Engineer: The target is a glutathione S-transferase from Pseudoalteromonas: MHLCEKHPEGQLIPTSQRATFYQWLFYLTTTVQPELMLYFYPEKYQLSPKNNKTMSQVAEQRVGDMFALIDKQLATHTYLVGEQLTLCDYYLFMLAHWASGFNTAPKDYVNLGRFMRLMAQHKVVKRVCEIEQTDLSYYN

The starting design is a 66-residue minibinder: GRRRRERAERLREELIRKGKPGERHLRFSAELFLRIIEEPDEDSDDAELAFAVAERSTSRVLSFAQ

The two are predicted to dock like this:
């Protein structure tokens, strides 16, 4: 009996639209995430701790601009690459979840918020939230 | 497969050991990647690339959390 099955959550790396997939994956990993790291760890980027709050606020503003770009992409797509769930979407959910404490949280955007609520219903995300005791009703 | 899962488990353990108690975003990330790679193995080249990206991202977070 053949034991290989399709992933119920979609492919991690799509068979089509690979250029778009890699563009978004690298945007998340090399641009969005490093700016979030500045938001959380400003003291690692400078010698003077008195500027930490200001640098964190600047990083938050820059990530907000990135979320606005992502929100525009999601206005015409179910997922970041298109209509197929990929690794990009789990990565986006992770990074956006880090930003739950932002003055404008990802869940409060029109399209990114819809995306966050959609991802919160996927079994992988639900399981992680249960393990980490994250209240899924946050994404209602 | 099993090798990818073992690497992910070691990375998760390192995040827990090195992370500060209030850094739940790091624990969430490690747990998410572990659960993603527990899916049945497919094309190993594509799965290895996806895991390599996740591992690199997590390692950068570990470097900053020290």

Where do they meet?

Analyst: The binder's second and third helices cover a mostly helical surface. It is largely hydrophobic around target Y90, Y91, M94, W98 and V128, with charged R127 and E132 alongside. All structures and binding effects here are computed, not measured, and may be mistaken.

Engineer: The first trial makes R27T and R60M. What happens?

Analyst: The pair is predicted to strengthen binding and becomes the working design. On the third helix, R60 only grazes the target, whereas methionine lies against target Q33, P34 and M37, a plausible home for a flexible nonpolar chain. On the second helix, T27 replaces a salt bridge to target E132 with a hydrogen bond, while binder R12 picks up a bridge there. Neither substitution can be credited alone.

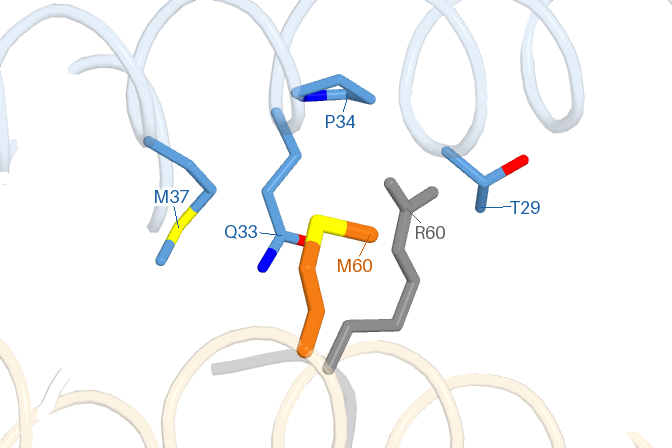
R60M near target T29, Q33, P34 and M37, with the old side chain gray, the new one orange and target residues blue. Each close-up shows one of several predicted models, with close polar atoms joined by dashes; the text goes by what most predictions agree on, which may be fewer bonds.

Engineer: What about R24H with S29A?

Analyst: The calculation disfavors them. Two second-helix hydrogen bonds disappear: histidine loses R24's link to the backbone of target E132, and alanine still touches target M94 but has no hydroxyl for W98. Either loss could matter.

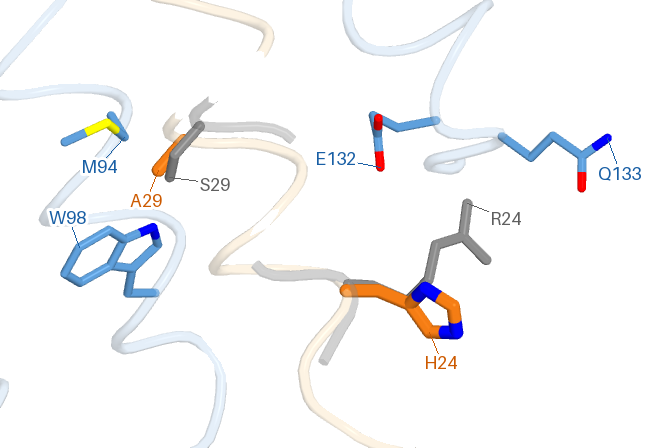
S29A and R24H beside target M94, W98 and E132.

Engineer: And R12Y with R35W?

Analyst: These are predicted to weaken binding. Tryptophan removes a positive charge beside target R127 and adds contact with I131, but tyrosine on the first helix reduces R12's salt bridge with target E132 to a hydrogen bond. That loss may outweigh the added packing.

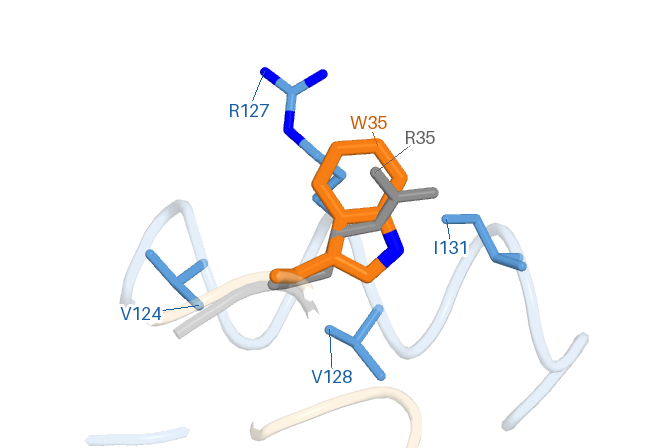
R35W beside target R127, V128 and I131.

Engineer: How do D45E, V61I and F64A fare?

Analyst: They are favored, and all three enter the working design. On the third helix, the longer E45 rests against target I13 and forms a salt bridge with R18. I61 keeps valine's partners, target M37 and W98, while A64 gives up phenylalanine's contacts with K44 and Y45. Binder R12 loses its bridge. The new charge pair is a plausible source of the gain, though it isn't isolated.

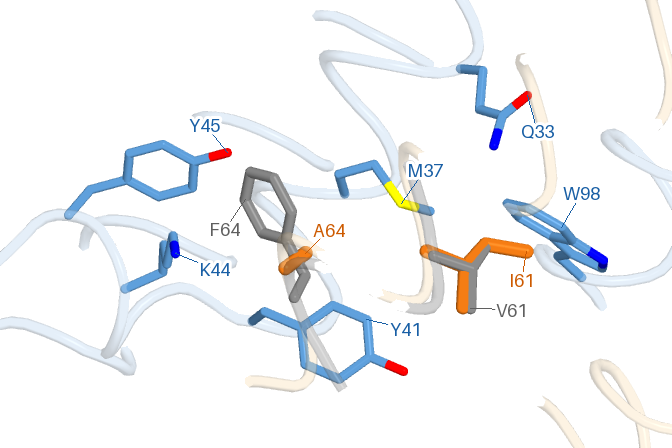
F64A and V61I near target M37, Y41, K44, Y45 and W98.

Engineer: What do I36L and A65L do?

Analyst: Predicted binding strengthens, so both are carried forward. On the second helix, L36 keeps target Y90 but leaves L12. Near the binder's end, L65 meets target Y41, as alanine does. The contacts don't explain the gain, although leucine generally suits a helix better than isoleucine and offers more nonpolar surface than alanine.

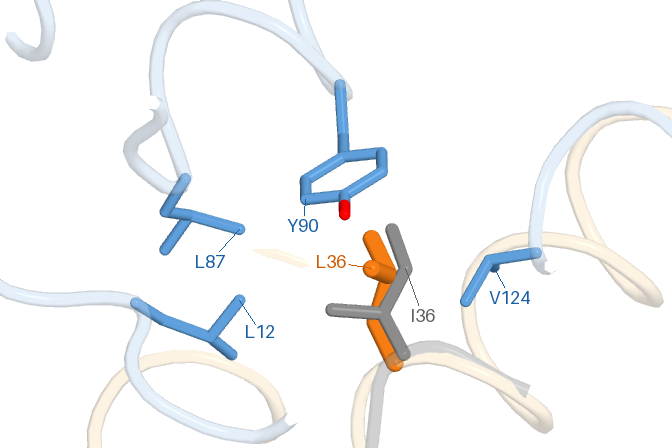
I36L near target L12, L87, Y90 and V124.

Engineer: Suppose we make R35E and P40V.

Analyst: Predicted binding is essentially unchanged, and the working design stays. Glutamate turns the like-charge encounter with target R127 into a salt bridge, and valine in the binder's loop keeps proline's contacts with target G10 and L12. An exposed bridge may earn little in water, or losing proline's rigidity may offset it.

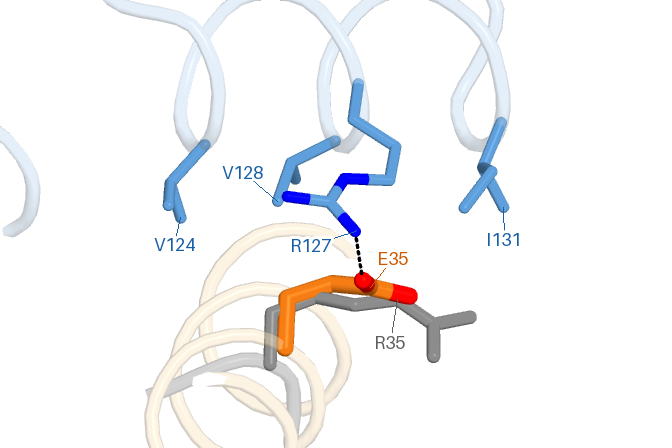
R35E beside target R127 and V128.

Engineer: What comes of E31N and R56H?

Analyst: The calculation is indifferent, so neither is kept. On the second helix, N31 replaces a like-charge approach to target E132 with a hydrogen bond, but gives up packing against V128 and I131. On the third, H56 settles against target T29, which arginine only brushes. Gains and losses may cancel.

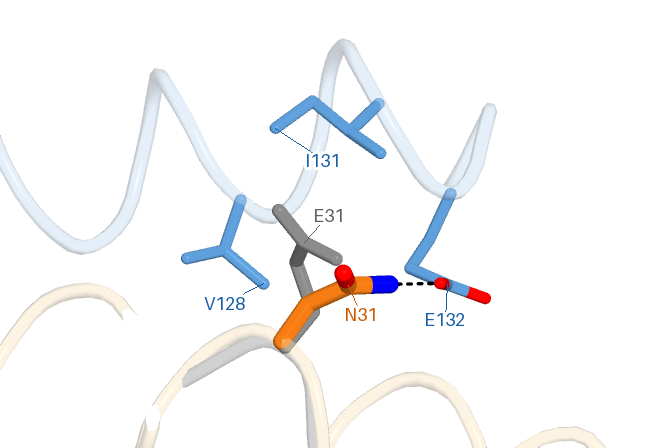
E31N near target V128, I131 and E132.

Engineer: And R24I with E39V?

Analyst: This pair is predicted to weaken binding. Isoleucine cannot replace R24's hydrogen bond to the backbone of target E132 and makes no lasting contact. At the end of the second helix, V39 remains as peripheral as glutamate. Both replacements of R24 lose that bond in disfavored designs, suggesting it matters, though each has a companion substitution.

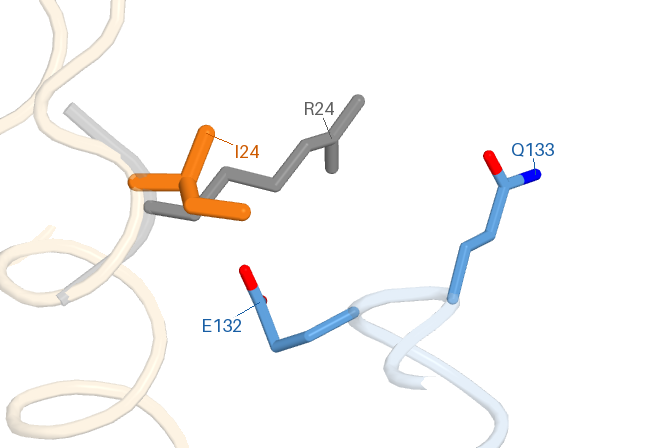
R24I near target E132 and Q133.

Engineer: How does R56H do alongside S59G?

Analyst: Predicted binding hardly moves, and the pair is left out. H56 again lies against target T29, while neither serine nor glycine at binder position 59 holds a contact. The added touch at T29 seems to be worth little.

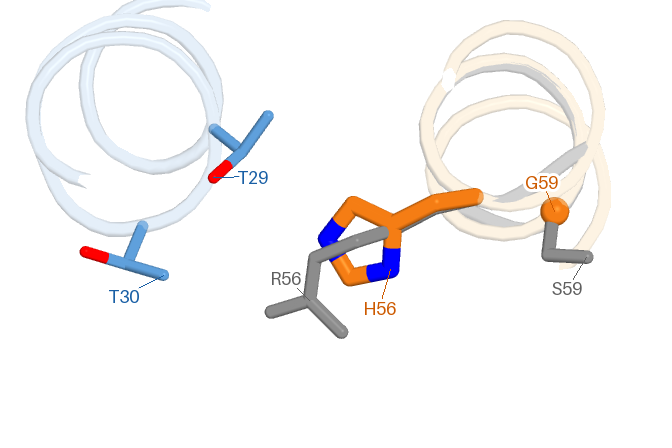
R56H and S59G near target T29 and T30.

Engineer: What about L32P and E39M?

Analyst: They are strongly disfavored. The calculation can no longer place the binder reliably, so new contacts can't be read. L32 normally sits against target M94 and V128, in the middle of the second helix. Proline lacks the backbone NH a helix needs, making it a likelier cause than methionine at the periphery.

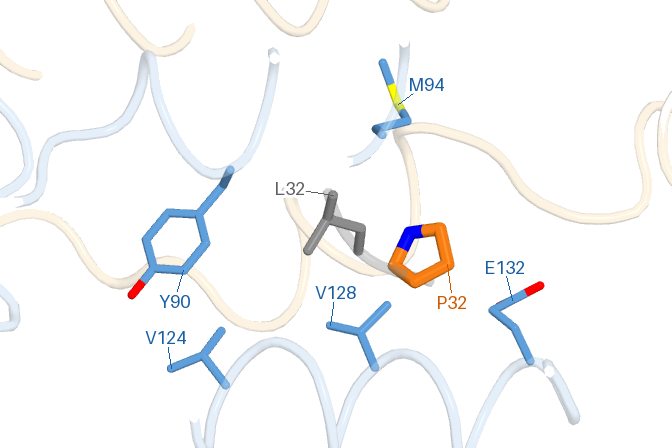
L32P with target Y90, M94, V124 and V128.

Engineer: What follows from E39Q and I61V?

Analyst: There is no appreciable predicted change, so the working design stands. Q39 comes closer to target E9 and V124 than glutamate does, and V61 retains target M37 and W98. Either branched side chain appears adequate there, which hints that V61I contributes little to the earlier gain.

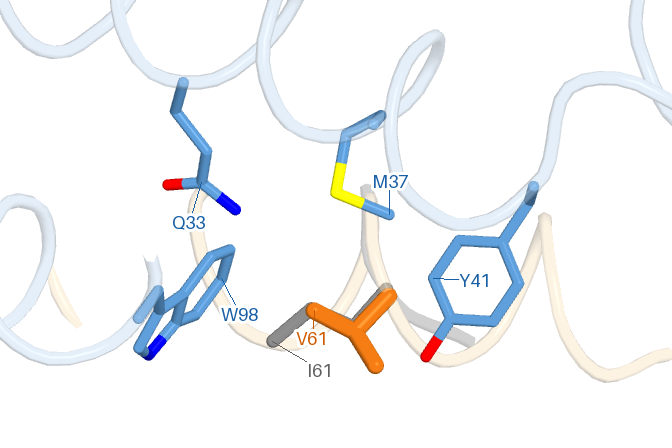
I61V near target M37 and W98.

Engineer: Take F33N, P40T and D46F together.

Analyst: They are predicted to weaken binding greatly. On the second helix, F33 covers target Y91 and M94, whereas small, polar asparagine only skims M94. T40 loses the loop's contacts with target G10 and L12. On the third helix, F46 reaches target C4 but cannot reproduce aspartate's hydrogen bonds to the backbone of L12 and I13. Any of these losses could contribute.

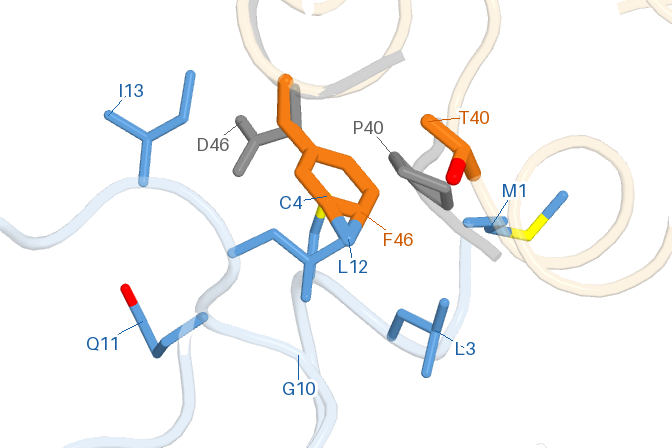
D46F and P40T near target C4, G10, L12 and I13.

Engineer: And F28L with E45Y?

Analyst: The calculation disfavors this pair heavily. On the second helix, F28 nestles among target F93, H97, V128, C129 and E132, while the smaller leucine reaches only M94 and H97. Y45 hydrogen-bonds to target Y22 but forfeits the R18 salt bridge, and binder S29 loses its bond to target W98. Poorer filling and the lost charge pair probably both count.

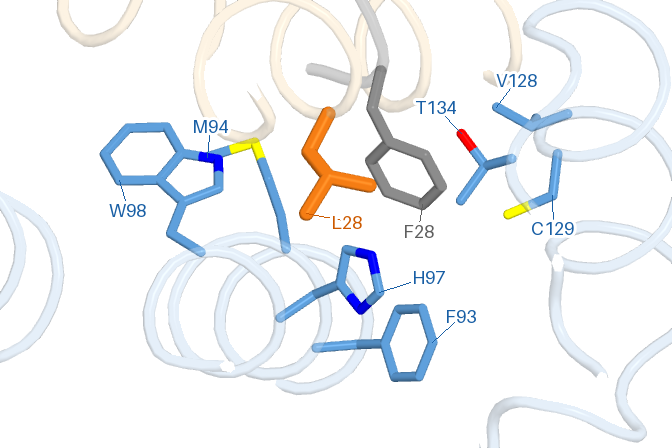
F28L among target F93, M94, H97, V128 and C129.

Engineer: What if R35E and P40V are joined by A50V?

Analyst: Predicted binding stays about level, and none is adopted. E35 again pairs with target R127, and V40 keeps proline's partners. On the third helix, V50 makes firmer contact with target L87 than alanine does, while binder D46 loses its packing against target L12. The extra bulk seems tolerated without clear benefit.

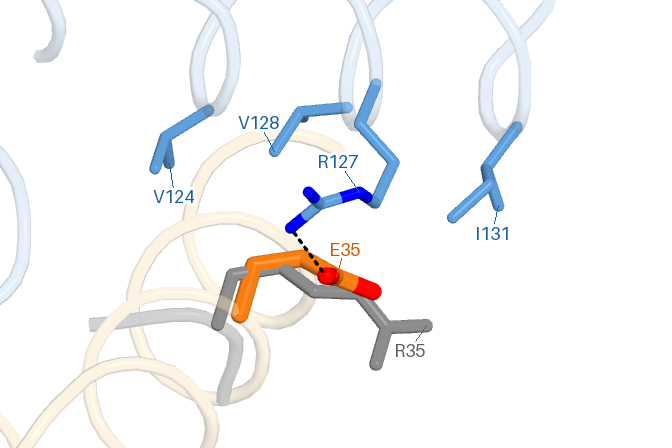
R35E near target V124, R127, V128 and I131.

Engineer: How does F28L fare with Q66T?

Analyst: Weaker binding is predicted. Of phenylalanine's partners, L28 retains only target E132, and binder R24 loses its bond to that residue's backbone. At the binder's tip, T66 loses the backbone hydrogen bond to target K44. Both F28L designs are disfavored, which suggests this pocket needs the larger ring.

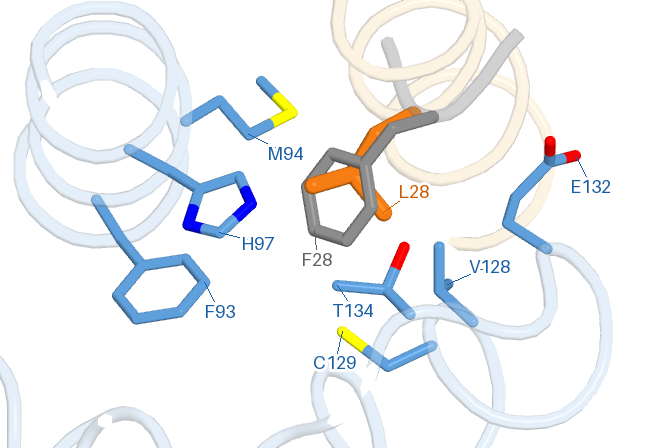
F28L near target F93, H97, V128, C129 and E132.

Engineer: What do L26A and L32F give?

Analyst: The calculation disfavors them. On the second helix, A26 loses leucine's faint contact with target Y41. F32 keeps target M94 but trades V128 for Y90, while binder T27 loses its bond to target E132 and F28 slips from C129. The larger ring may displace the helix.

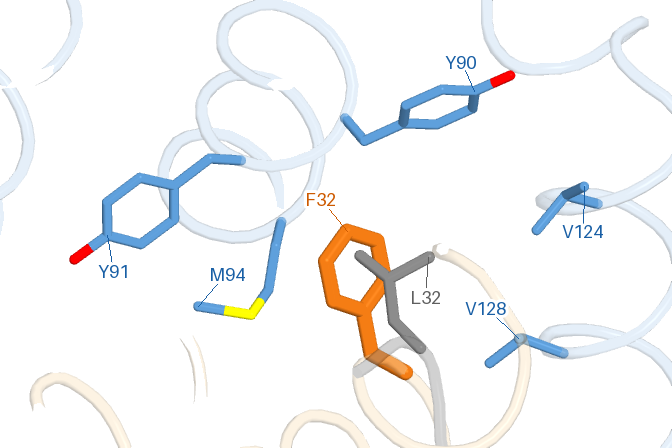
L32F among target Y90, M94 and V128.

Engineer: And L36M with E39R?

Analyst: They are predicted to weaken binding. M36 adds target L87 to Y90, and the longer R39 reaches target L12 and hydrogen-bonds to the backbone of G10. However, binder P40 loses target L12, and D46 loses its bond to the backbone of I13. The new contacts may displace more useful ones.

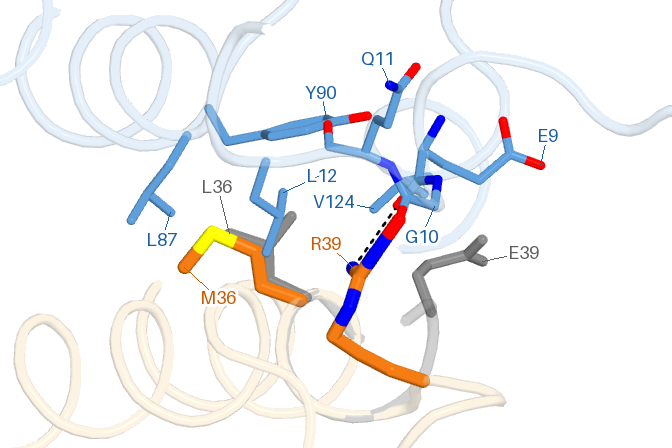
E39R and L36M near target G10, L12, L87 and Y90.

Engineer: Which design comes out best overall?

Analyst: The one carrying R27T, L36 from I36L, D45E, R60M, V61I, F64A and A65L. It is predicted to bind far more strongly than the start, with a confidently modelled interface: GRRRRERAERLREELIRKGKPGERHLTFSAELFLRLIEEPDEDSEDAELAFAVAERSTSMILSALQ

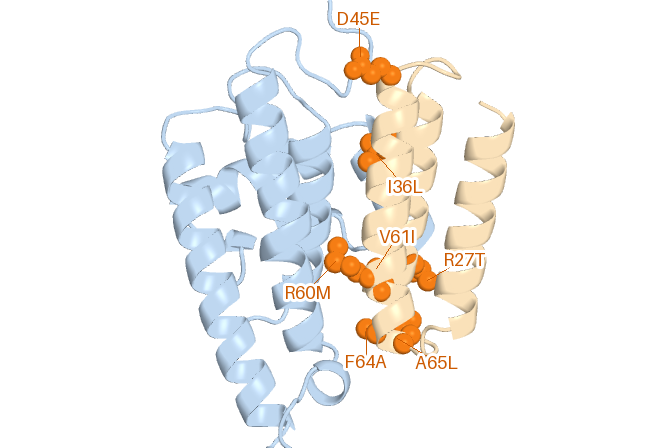
The whole final complex, with the target pale blue, the binder pale orange and side chains that differ from the start as orange spheres.

Engineer: So what does this target want from a binder?

Analyst: The predictions favor a closely fitted hydrophobic second helix: an aromatic F28 among target F93, H97 and V128, L32 against M94 and V128, F33 over Y91 and M94, and L36 at Y90. On the third helix, they favor M60 by target Q33 and P34, valine or isoleucine at 61 against M37 and W98, and L65 at Y41. Binder L49 and V53 cover target L25 and L87, but are never varied.

The favored polar anchors are binder R24 to the backbone of target E132, S29 to W98, E45 to R18, and D46 to the backbone of L12 and I13. Since substitutions always come in groups, these individual roles remain inferences.

The predictions argue against proline or a bulky ring at binder position 32, shrinking the aromatics at 28 or 33, and trading those polar anchors for bulk. Extra contacts at binder positions 35, 39, 50 and 56 bring no predicted benefit in the combinations tried.